The target is a protein containing a DUF5872 domain. Its binding site combines aromatic and aliphatic side chains with a number of arginines and lysines, contributed by both helices and loops. The binder is a 68-residue miniprotein with three helices. All structures and binding effects described here are computed; none has been measured.

Target sequence: MQIELKIILLNNRMKIYFKDYPEFKPNITPKEMFEIGIMGGSYFREIKSPKTKKTYKNHHKKFKFLNNISKEKLTKQTYDKNINFYKVEVGTSYEFWMSKNWIKEEYDPYGWIQWYCNFYQGRRTDDDLRQINRWKKSTGPKGRFRNQLQRKINEVGSNNEKIYPRLRQTLLHWGFDSRKMKVNK

Starting binder sequence: DEDEDDNIVFLQAVFFSFFEDEEDEEADRKLDEIRRRYRRNRRRAKAAGISPDEFARLQLRALLRAYQ

Predicted complex (target, then binder):
């Protein structure tokens, strides 16, 4: 099944649009996320599932849009917070996340960001609604953490990138570049 | 202050998925409890010279044990 993956708006900026799921509105592509720095550079490192005992490696090679990104931003052996755009550590260990149902190894053993990579390049599965709903509750226009940052920006009266770096890094890991937010009252 | 608020939100963001099967009000209550616990325990940690970042890591480990 071929699904329109995106419409590129040519006003010097790419826009992300999924015709079949218009409610899913990330504002940064998976390529851009890895380019500016996420998950301490270690997201696609070799991992072993504590649940199934399977080893996963080289999954970044499934995505041609990652081909020109340096390995220290994709498969670094250890998490390096200095790779992160906001220079802070966020997240928890892979082993703990695997003990919960959020990771469906049959679809995306690395988690939501791997799901987004697959979805962005056209994959569609019966897990998509679950993953989109997780985004909606955390980061969508009415999501908890997006609302928390919006309130702080409005209280301060400006979108100062240097405040709340952990919240901003967290939103970035959900496909949301908070630098694009505006004060609204 | 801003560092403490950012650390609280960080912890809430980590545990957001732990409560995704809960009703929205109950999930919000549990996330608010994380903020309250952070603030209660922070005073002692500050007196012991523990930095905000190290305190946040200690709280993360304690919460992970509580919710495993």
């Amino acid at each position: 099944m071929q699904i329109e993956l995106k419409i590129i708006l040519l006003n010097n900026r790419m826009k992300i649009y999924f015709k079949d799921y218009p409610e899913f509105k990330p504002n940064i592509t998976p390529k851009e996320m890895f380019e500016i720095g996420i998950m301490g550079g270690s997201y696609f490192r070799e991992i072993k599932s504590p649940k199934t005992k399977k080893t996963y490696k080289n999954h970044h090679k499934k995505f041609k849009f990652l081909n020109n990104i340096s390995k220290e931003k994709l498969t670094k052996q250890t998490y390096d917070k200095n790779i992160n755009f906001y220079k802070v550590e966020v997240g928890t260990s892979y082993e703990f996340w695997m003990s919960k149902n959020w990771i469906k190894e049959e679809y995306d053993p690395y988690g939501w960001i791997q799901w987004y990579c697959n979805f962005y390049q056209g994959r569609r599965t019966d897990d998509d609604l679950r993953q989109i709903n997780r985004w909606k509750k955390s980061t969508g226009p009415k999501g908890r953490f997006r609302n928390q940052l919006q309130r702080k920006i409005n209280e301060v009266g400006s979108n100062n990138e240097k405040i709340y770096p952990r919240l901003r890094q967290t939103l970035l890991h959900w496909g949301f570049d908070s630098r694009k937010m505006k004060v609204n009252k | 202050d801003e560092d403490e608020d950012d650390n609280i939100v960080f912890l809430q963001a980590v545990f957001f998925s732990f409560f995704e099967d809960e009703e929205d009000e109950e999930a919000d209550r549990k996330l608010d409890e994380i903020r309250r616990r952070y603030r209660r325990n922070r005073r002692r940690a500050k007196a012991a010279g523990i930095s905000p970042d190290e305190f946040a890591r200690l709280q993360l480990r304690a919460l992970l044990r509580a919710y495993q």

Binder helix 1 lies along the site, running from target Tyr164 and Arg166, past Phe145, to Trp102 and Arg134. Helix 2 faces target Arg144, and helix 3 reaches Arg166 and Lys100. Each design is built from and compared with the current lead, initially the starting binder.

## Design 1: A66E

A66E leaves predicted binding about the same. Position 66, in binder helix 3, makes no lasting contact with the target as either alanine or glutamate, so the added negative charge has no evident partner. The starting binder remains the lead.

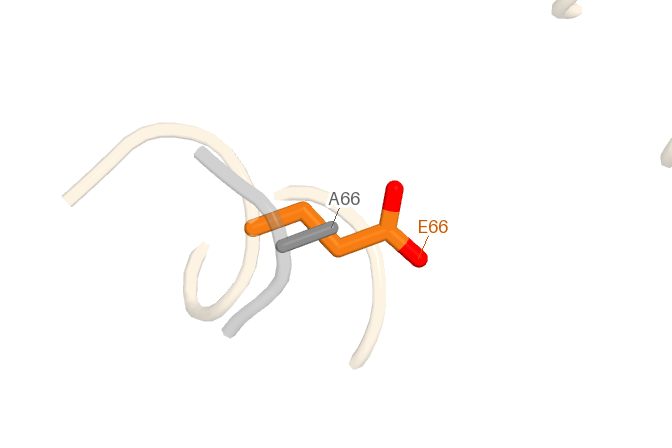
A66E, with no target residue near enough to draw; close-ups show the old side chain in gray, the new one in orange and target residues in blue. Each close-up shows one of several predicted models, with close polar atoms joined by dashes; the text goes by what most predictions agree on, which may be fewer bonds.

## Design 2: E2G

With E2G, the model finds binding about as likely as before. Binder Glu2, at the start of helix 1, rests against target Tyr164, whereas glycine only grazes it. This contact at the helix tip appears to contribute little, and the lead is unchanged.

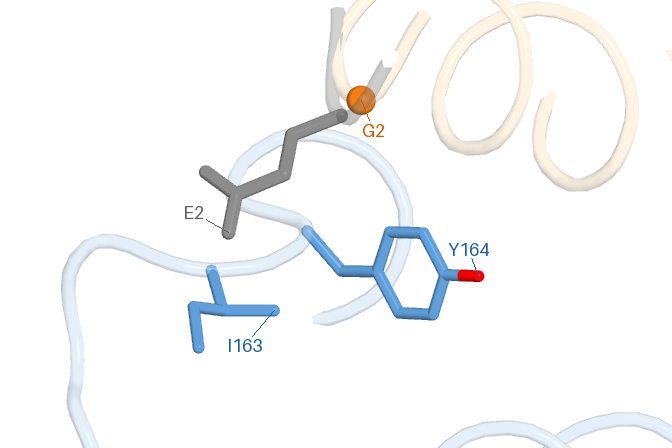
E2G beside target Ile163 and Tyr164.

## Design 3: F18I

The F18I design is less likely to bind, by the model. Binder Phe18, in helix 1, has no persistent target contact in the lead, yet with isoleucine the complex cannot be placed reliably. The contacts do not explain this. One possibility is that the β-branched side chain suits the binder's local structure less well. Phe18 stays.

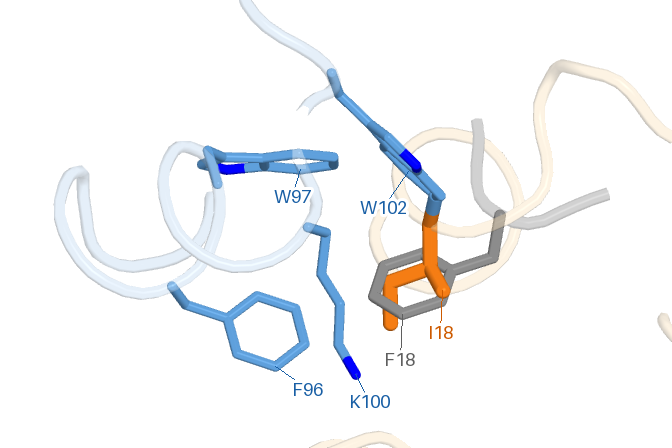
F18I near target Phe96, Trp97, Lys100 and Trp102.

## Design 4: F10Y

F10Y is predicted to bind more tightly. Binder Phe10, in helix 1, lies against target Val90 and Arg166. Tyrosine keeps these contacts and adds a hydrogen bond to the backbone of target Gly91. Elsewhere, binder Glu2 gains a salt bridge with target Lys152.

Tyrosine differs from phenylalanine only by a hydroxyl group, so it can satisfy a polar group in a loop without giving up the ring's packing. That probably accounts for the gain, and this design becomes the current lead.

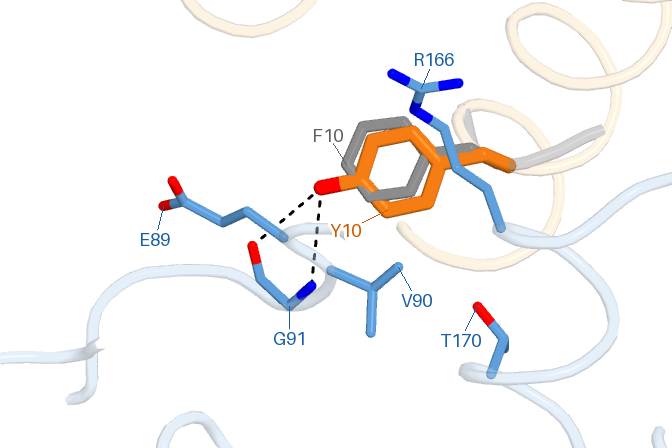
F10Y among target Glu89, Val90, Gly91, Arg166 and Thr170.

## Design 5: D6F

D6F makes binding far less likely, by the model. In the lead, Asp6 of binder helix 1 touches target Tyr164, hydrogen-bonds to the backbone of Arg166 and Leu167, and forms a salt bridge with Arg166. A phenyl ring can supply none of these polar interactions and needs more room. The model finds no dependable arrangement for the complex, and Asp6 is retained.

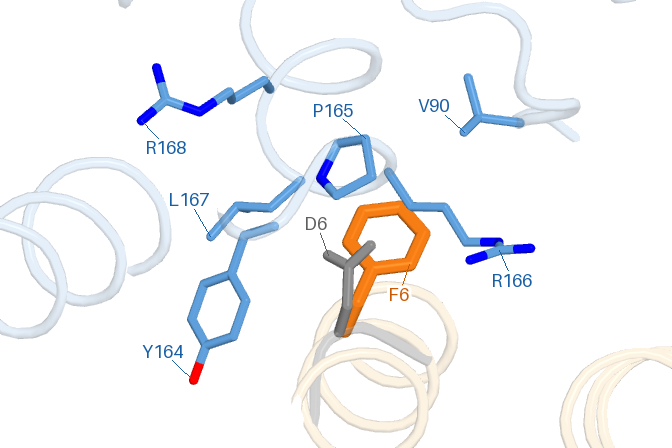
D6F, laid onto the earlier design's pose, near target Tyr164, Pro165, Arg166 and Leu167.

## Design 6: D6N

The D6N design is predicted to bind much more weakly. Asparagine is nearly the same size as aspartate, and it keeps the contacts with target Tyr164 and Arg166 and the hydrogen bond to the Leu167 backbone. It loses both the salt bridge and the backbone hydrogen bond to Arg166.

Taken with D6F, this suggests that fitting the space is not enough and that the site needs the charged carboxylate. The lead keeps Asp6.

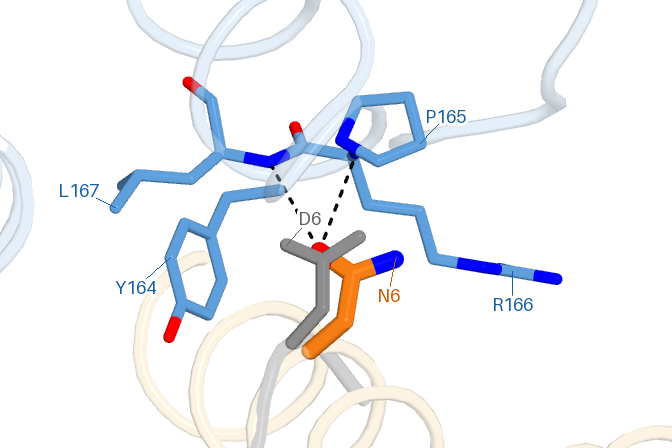
D6N beside target Tyr164, Pro165, Arg166 and Leu167.

## Design 7: Y10K

For Y10K, predicted binding is much weaker. Binder Lys10 still reaches target Val90 and Arg166, but it exchanges tyrosine's hydrogen bond to Gly91 for one to the Glu89 backbone. It also brings a positive charge close to Arg166. Salt bridges shift elsewhere, and binder Val9 loses contact with target Gln148.

Charge repulsion and the missing ring plausibly outweigh the replacement hydrogen bond. Tyr10 stays.

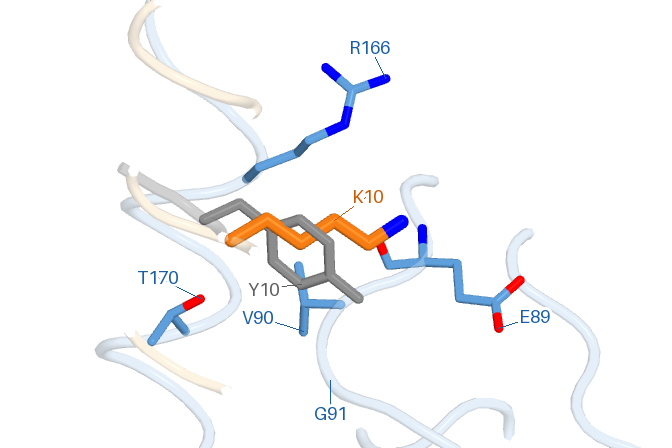
Y10K among target Glu89, Val90, Gly91, Arg166 and Thr170.

## Design 8: D5E + Y10R + L60K

D5E + Y10R + L60K is far less likely to bind, by the model. In the lead, binder Asp5 touches target Tyr164, Tyr10 bonds to Gly91, and Leu60 in helix 3 has no regular target partner. The variant's placement is too uncertain to assign new contacts.

Arginine at position 10 could repel target Arg166, as lysine seems to, but the effects of the three substitutions cannot be separated. None is kept.

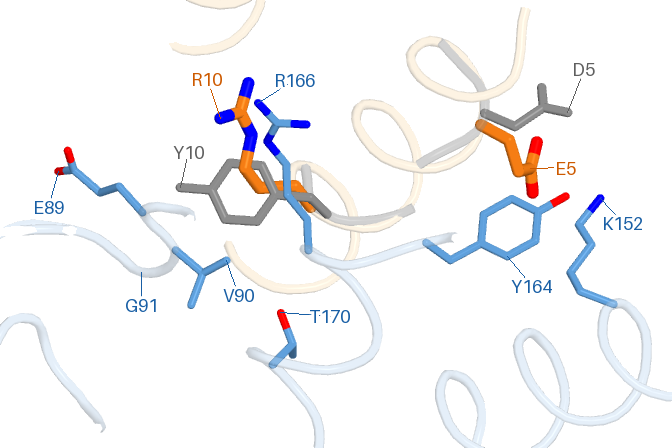
Y10R and D5E, with target Glu89, Val90, Gly91, Lys152, Tyr164 and Arg166.

## Design 9: Y10F + Q12L + L64A

The model rates Y10F + Q12L + L64A as much less likely to bind. The substitutions remove the hydroxyl of binder Tyr10, make Gln12 nonpolar where it meets target Phe145, and shorten Leu64, which lies against target Phe96. No trustworthy binding geometry emerges.

Reverting to Phe10 undoes an earlier gain, but how much the other substitutions add to the loss is unknown. The lead stands.

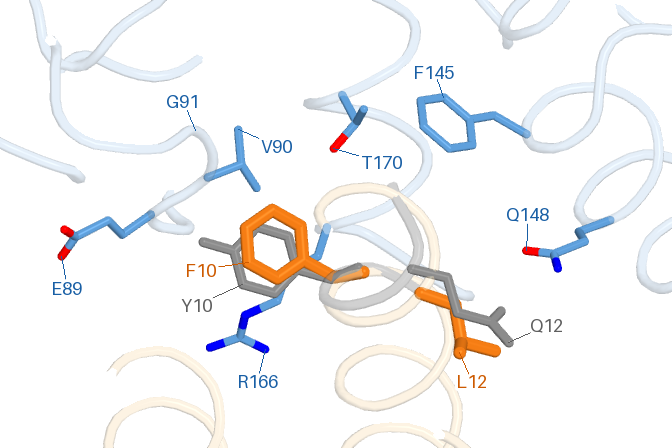
Y10F and Q12L, with target Val90, Gly91, Phe145, Gln148 and Arg166.

## Design 10: S17P

S17P is predicted to bind much more tightly. Binder Ser17, near the end of helix 1, touches target Trp102 and hydrogen-bonds to Arg134. Proline keeps the Trp102 contact and gives up that bond. Further along the binder, Asp21 and Asp24 gain salt bridges with target Lys137 and Arg144, respectively, while Leu31 loses contact with Arg144.

Proline often disrupts helices, but near a helix end its restricted backbone may help position the following loop and its acidic side chains. Its nonpolar ring also suits a tryptophan neighbor. The current lead now carries F10Y + S17P.

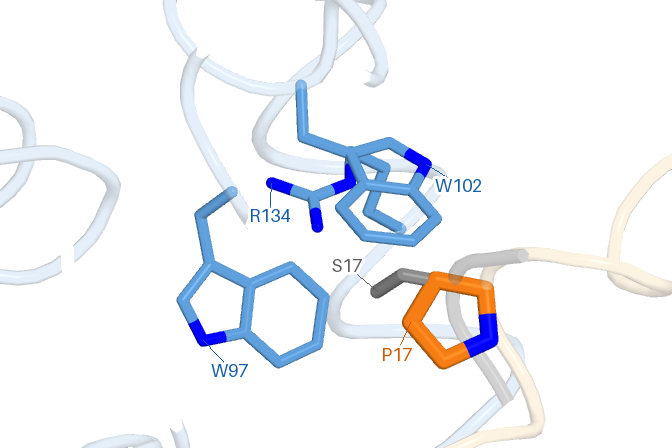
S17P near target Trp97, Trp102 and Arg134.

## Design 11: N7A + D28E + L31H

Predicted binding is weaker with N7A + D28E + L31H. Alanine removes the hydrogen bond from binder Asn7 to target Arg166. In helix 2, Glu28 preserves aspartate's salt bridge with target Arg144 and lies against that side chain. His31 also contacts Arg144, whereas Leu31 met Phe145. Binder Tyr10 loses its contact with Arg166.

A looser hold on Arg166 or the loss of nonpolar contact at Phe145 could be responsible. The design cannot distinguish them and is set aside.

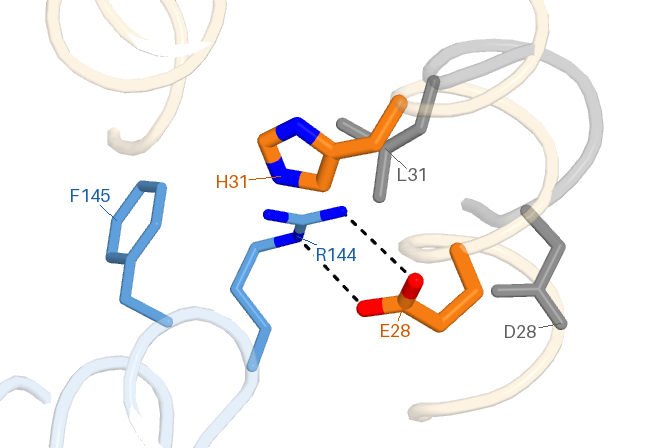
D28E and L31H beside target Arg144 and Phe145.

## Design 12: N7D

With N7D, the design is predicted to bind far more weakly. The hydrogen bond from binder Asn7 to target Arg166 becomes a salt bridge, and binder Leu31 regains contact with target Arg144.

These apparently favorable changes do not explain the outcome. Binder Asp6 already pairs with Arg166, so another carboxylate in this acidic stretch may cost more in repulsion and lost hydration than it returns. The lead retains Asn7.

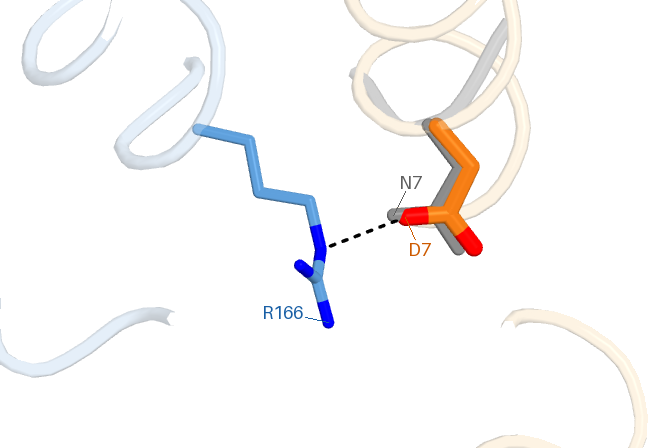
N7D next to target Arg166.

## Design 13: P17T + L31F + L64F

Binding becomes much less likely, by the model, with P17T + L31F + L64F. Binder Thr17 makes a backbone hydrogen bond to target Trp102 in place of proline's packing. Phe31 loses leucine's contact with target Phe145. Phe64 only brushes target Thr92, whereas Leu64 sat against both Thr92 and Phe96. Binder Gln12 and Phe16 also lose contact with target Phe145 and Lys137, respectively.

The larger side chains thus make less contact here. Losing proline may matter too, although its share is not isolated. All three substitutions are dropped.

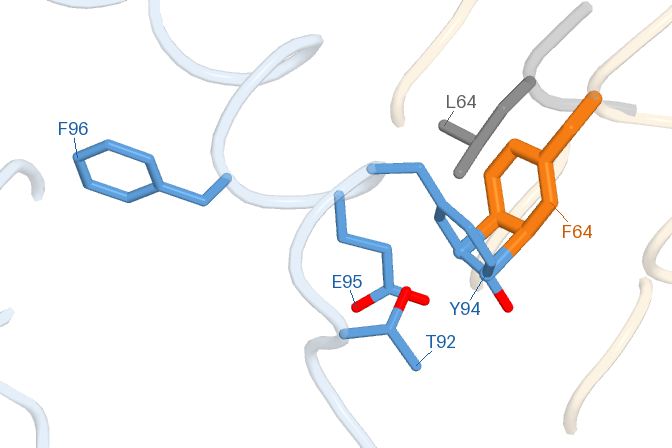
L64F near target Thr92, Tyr94, Glu95 and Phe96.

## Design 14: V9L + A27Q + L64A

V9L + A27Q + L64A is predicted to bind more tightly. In binder helix 1, Leu9 keeps valine's contacts with target Gln148 and Leu167 and extends to Tyr164. In helix 2, Ala27 scarcely reaches target Arg144, but glutamine lies along it and forms a hydrogen bond. Ala64 keeps the contact with target Phe96 while losing Thr92. Elsewhere, binder Asp3 pairs with target Arg166, Phe15 meets Trp97, and Leu31 meets Arg144.

The longer side chains at positions 9 and 27 plausibly fill unused space, though no single substitution can be credited. L64A also appears in design 9, so its own effect remains unclear. All three enter the current lead.

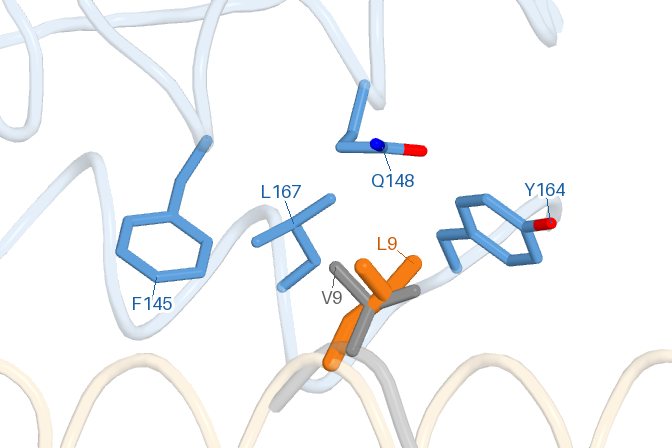
V9L among target Phe145, Gln148, Tyr164 and Leu167.

## Design 15: L60Q

L60Q has essentially no effect on predicted binding. Binder Leu60, in helix 3, makes only glancing contact with target Thr92, and glutamine adds a hydrogen bond to the Gly91 backbone. Binder Tyr67 gains a backbone hydrogen bond to target Lys100, but Asp3 and Asp53 lose salt bridges with target Arg166 and Lys81, respectively. The gains and losses may cancel, and Leu60 remains.

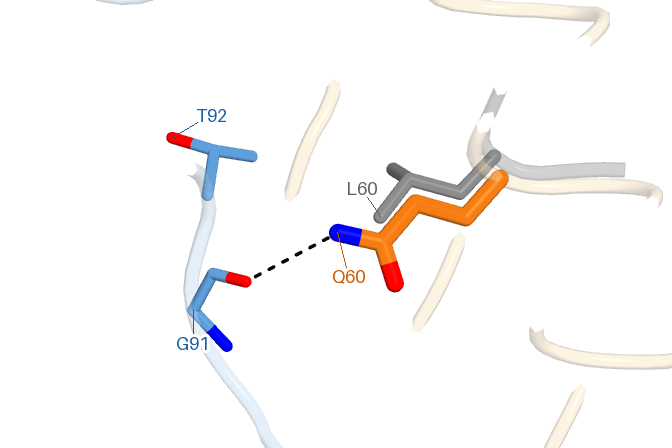
L60Q beside target Gly91 and Thr92.

## Design 16: R57H

The R57H design is about as likely to bind as the lead, by the model. Arg57 of binder helix 3 forms a salt bridge with target Glu89, while histidine simply rests against it. New contacts form with target Tyr94, Glu95 and Met98, as binder Asp3 and Asp6 lose their salt bridges to Arg166. The Glu89 pairing appears dispensable, perhaps because the new packing compensates. The lead is unchanged.

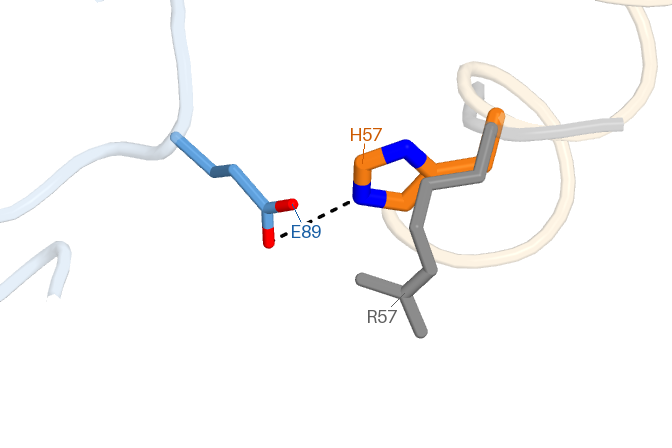
R57H next to target Glu89.

## Design 17: V14Y + E20F + A64F

The model predicts weaker binding for V14Y + E20F + A64F. In binder helix 1, Val14 touches target Trp97, whereas tyrosine reaches Gly91 and Thr92 and hydrogen-bonds to Thr92 and the Ser93 backbone. In the following loop, Phe20 keeps glutamate's backbone hydrogen bond to target Lys137 but loses its salt bridge with Arg134. Phe64 contacts target Phe96, as alanine did. Binder Asp21 also loses its salt bridge with Lys137, and Phe15 leaves Trp97.

The lost charge pairs may outweigh the new hydrogen bonds, but the cause is not isolated. These substitutions are not adopted.

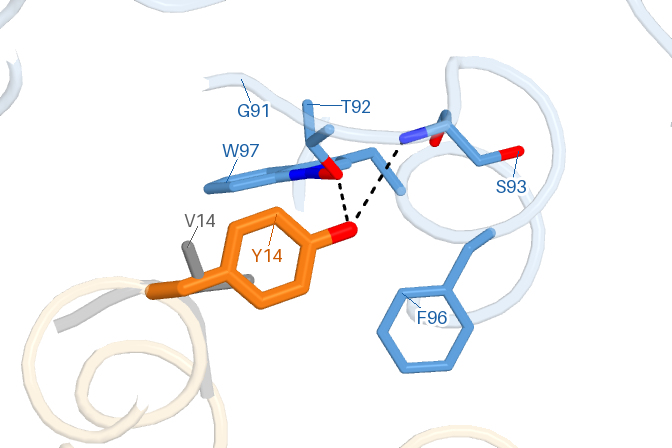
V14Y near target Gly91, Thr92, Ser93, Phe96 and Trp97.

## What the target wants from a binder

The best design overall is design 14, which carries V9L + F10Y + S17P + A27Q + L64A. It is predicted to bind much more tightly than the starting binder, and its interface is modelled with confidence.

Final binder sequence: DEDEDDNILYLQAVFFPFFEDEEDEEQDRKLDEIRRRYRRNRRRAKAAGISPDEFARLQLRALARAYQ

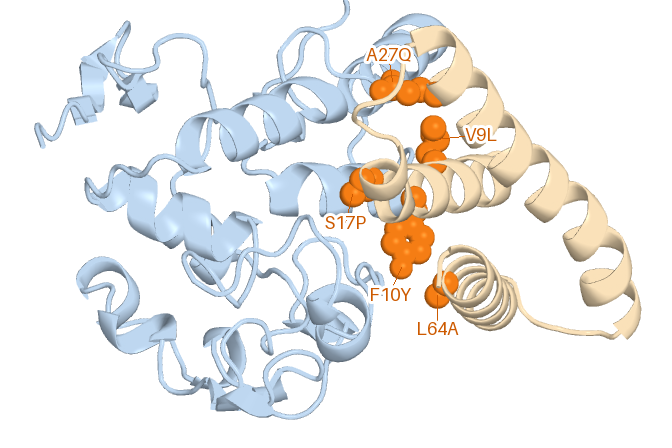
The final complex, with the target in pale blue, the binder in pale orange and side chains that differ from the start as orange spheres.

The predictions favor an interface carried mainly by binder helix 1, with the clearest evidence at four positions. Position 6 needs an aspartate to engage the backbone and charge around target Arg166, and position 7 does best as a neutral asparagine. Position 10 favors tyrosine, whose ring meets target Val90 and whose hydroxyl can reach Gly91. Position 17 favors proline beside target Trp102.

Nonpolar contacts support these positions. Binder Leu9 meets target Tyr164 and Leu167, Ala13 and Phe16 meet Phe145, and Val14, Phe15 and Phe18 surround Trp97. Acidic and polar binder residues complement the basic surface, with Glu20 at target Arg134, Asp21 at Lys137, and Asp24, Gln27 and Asp28 at Arg144. Several of these preferences rest on combined substitutions or modelled contacts alone. Binder positions 2, 57, 60 and 66 tolerate the single substitutions tried.

The predictions disfavor removing the charge at position 6, adding a negative charge at 7 or a positive one at 10, and replacing Phe18 with isoleucine. Combinations that introduce aromatic bulk at positions 14, 20, 31 or 64 also fare worse. An extra hydrogen bond or salt bridge is no guarantee of tighter predicted binding, and the model favors those that preserve the surrounding packing and charge balance.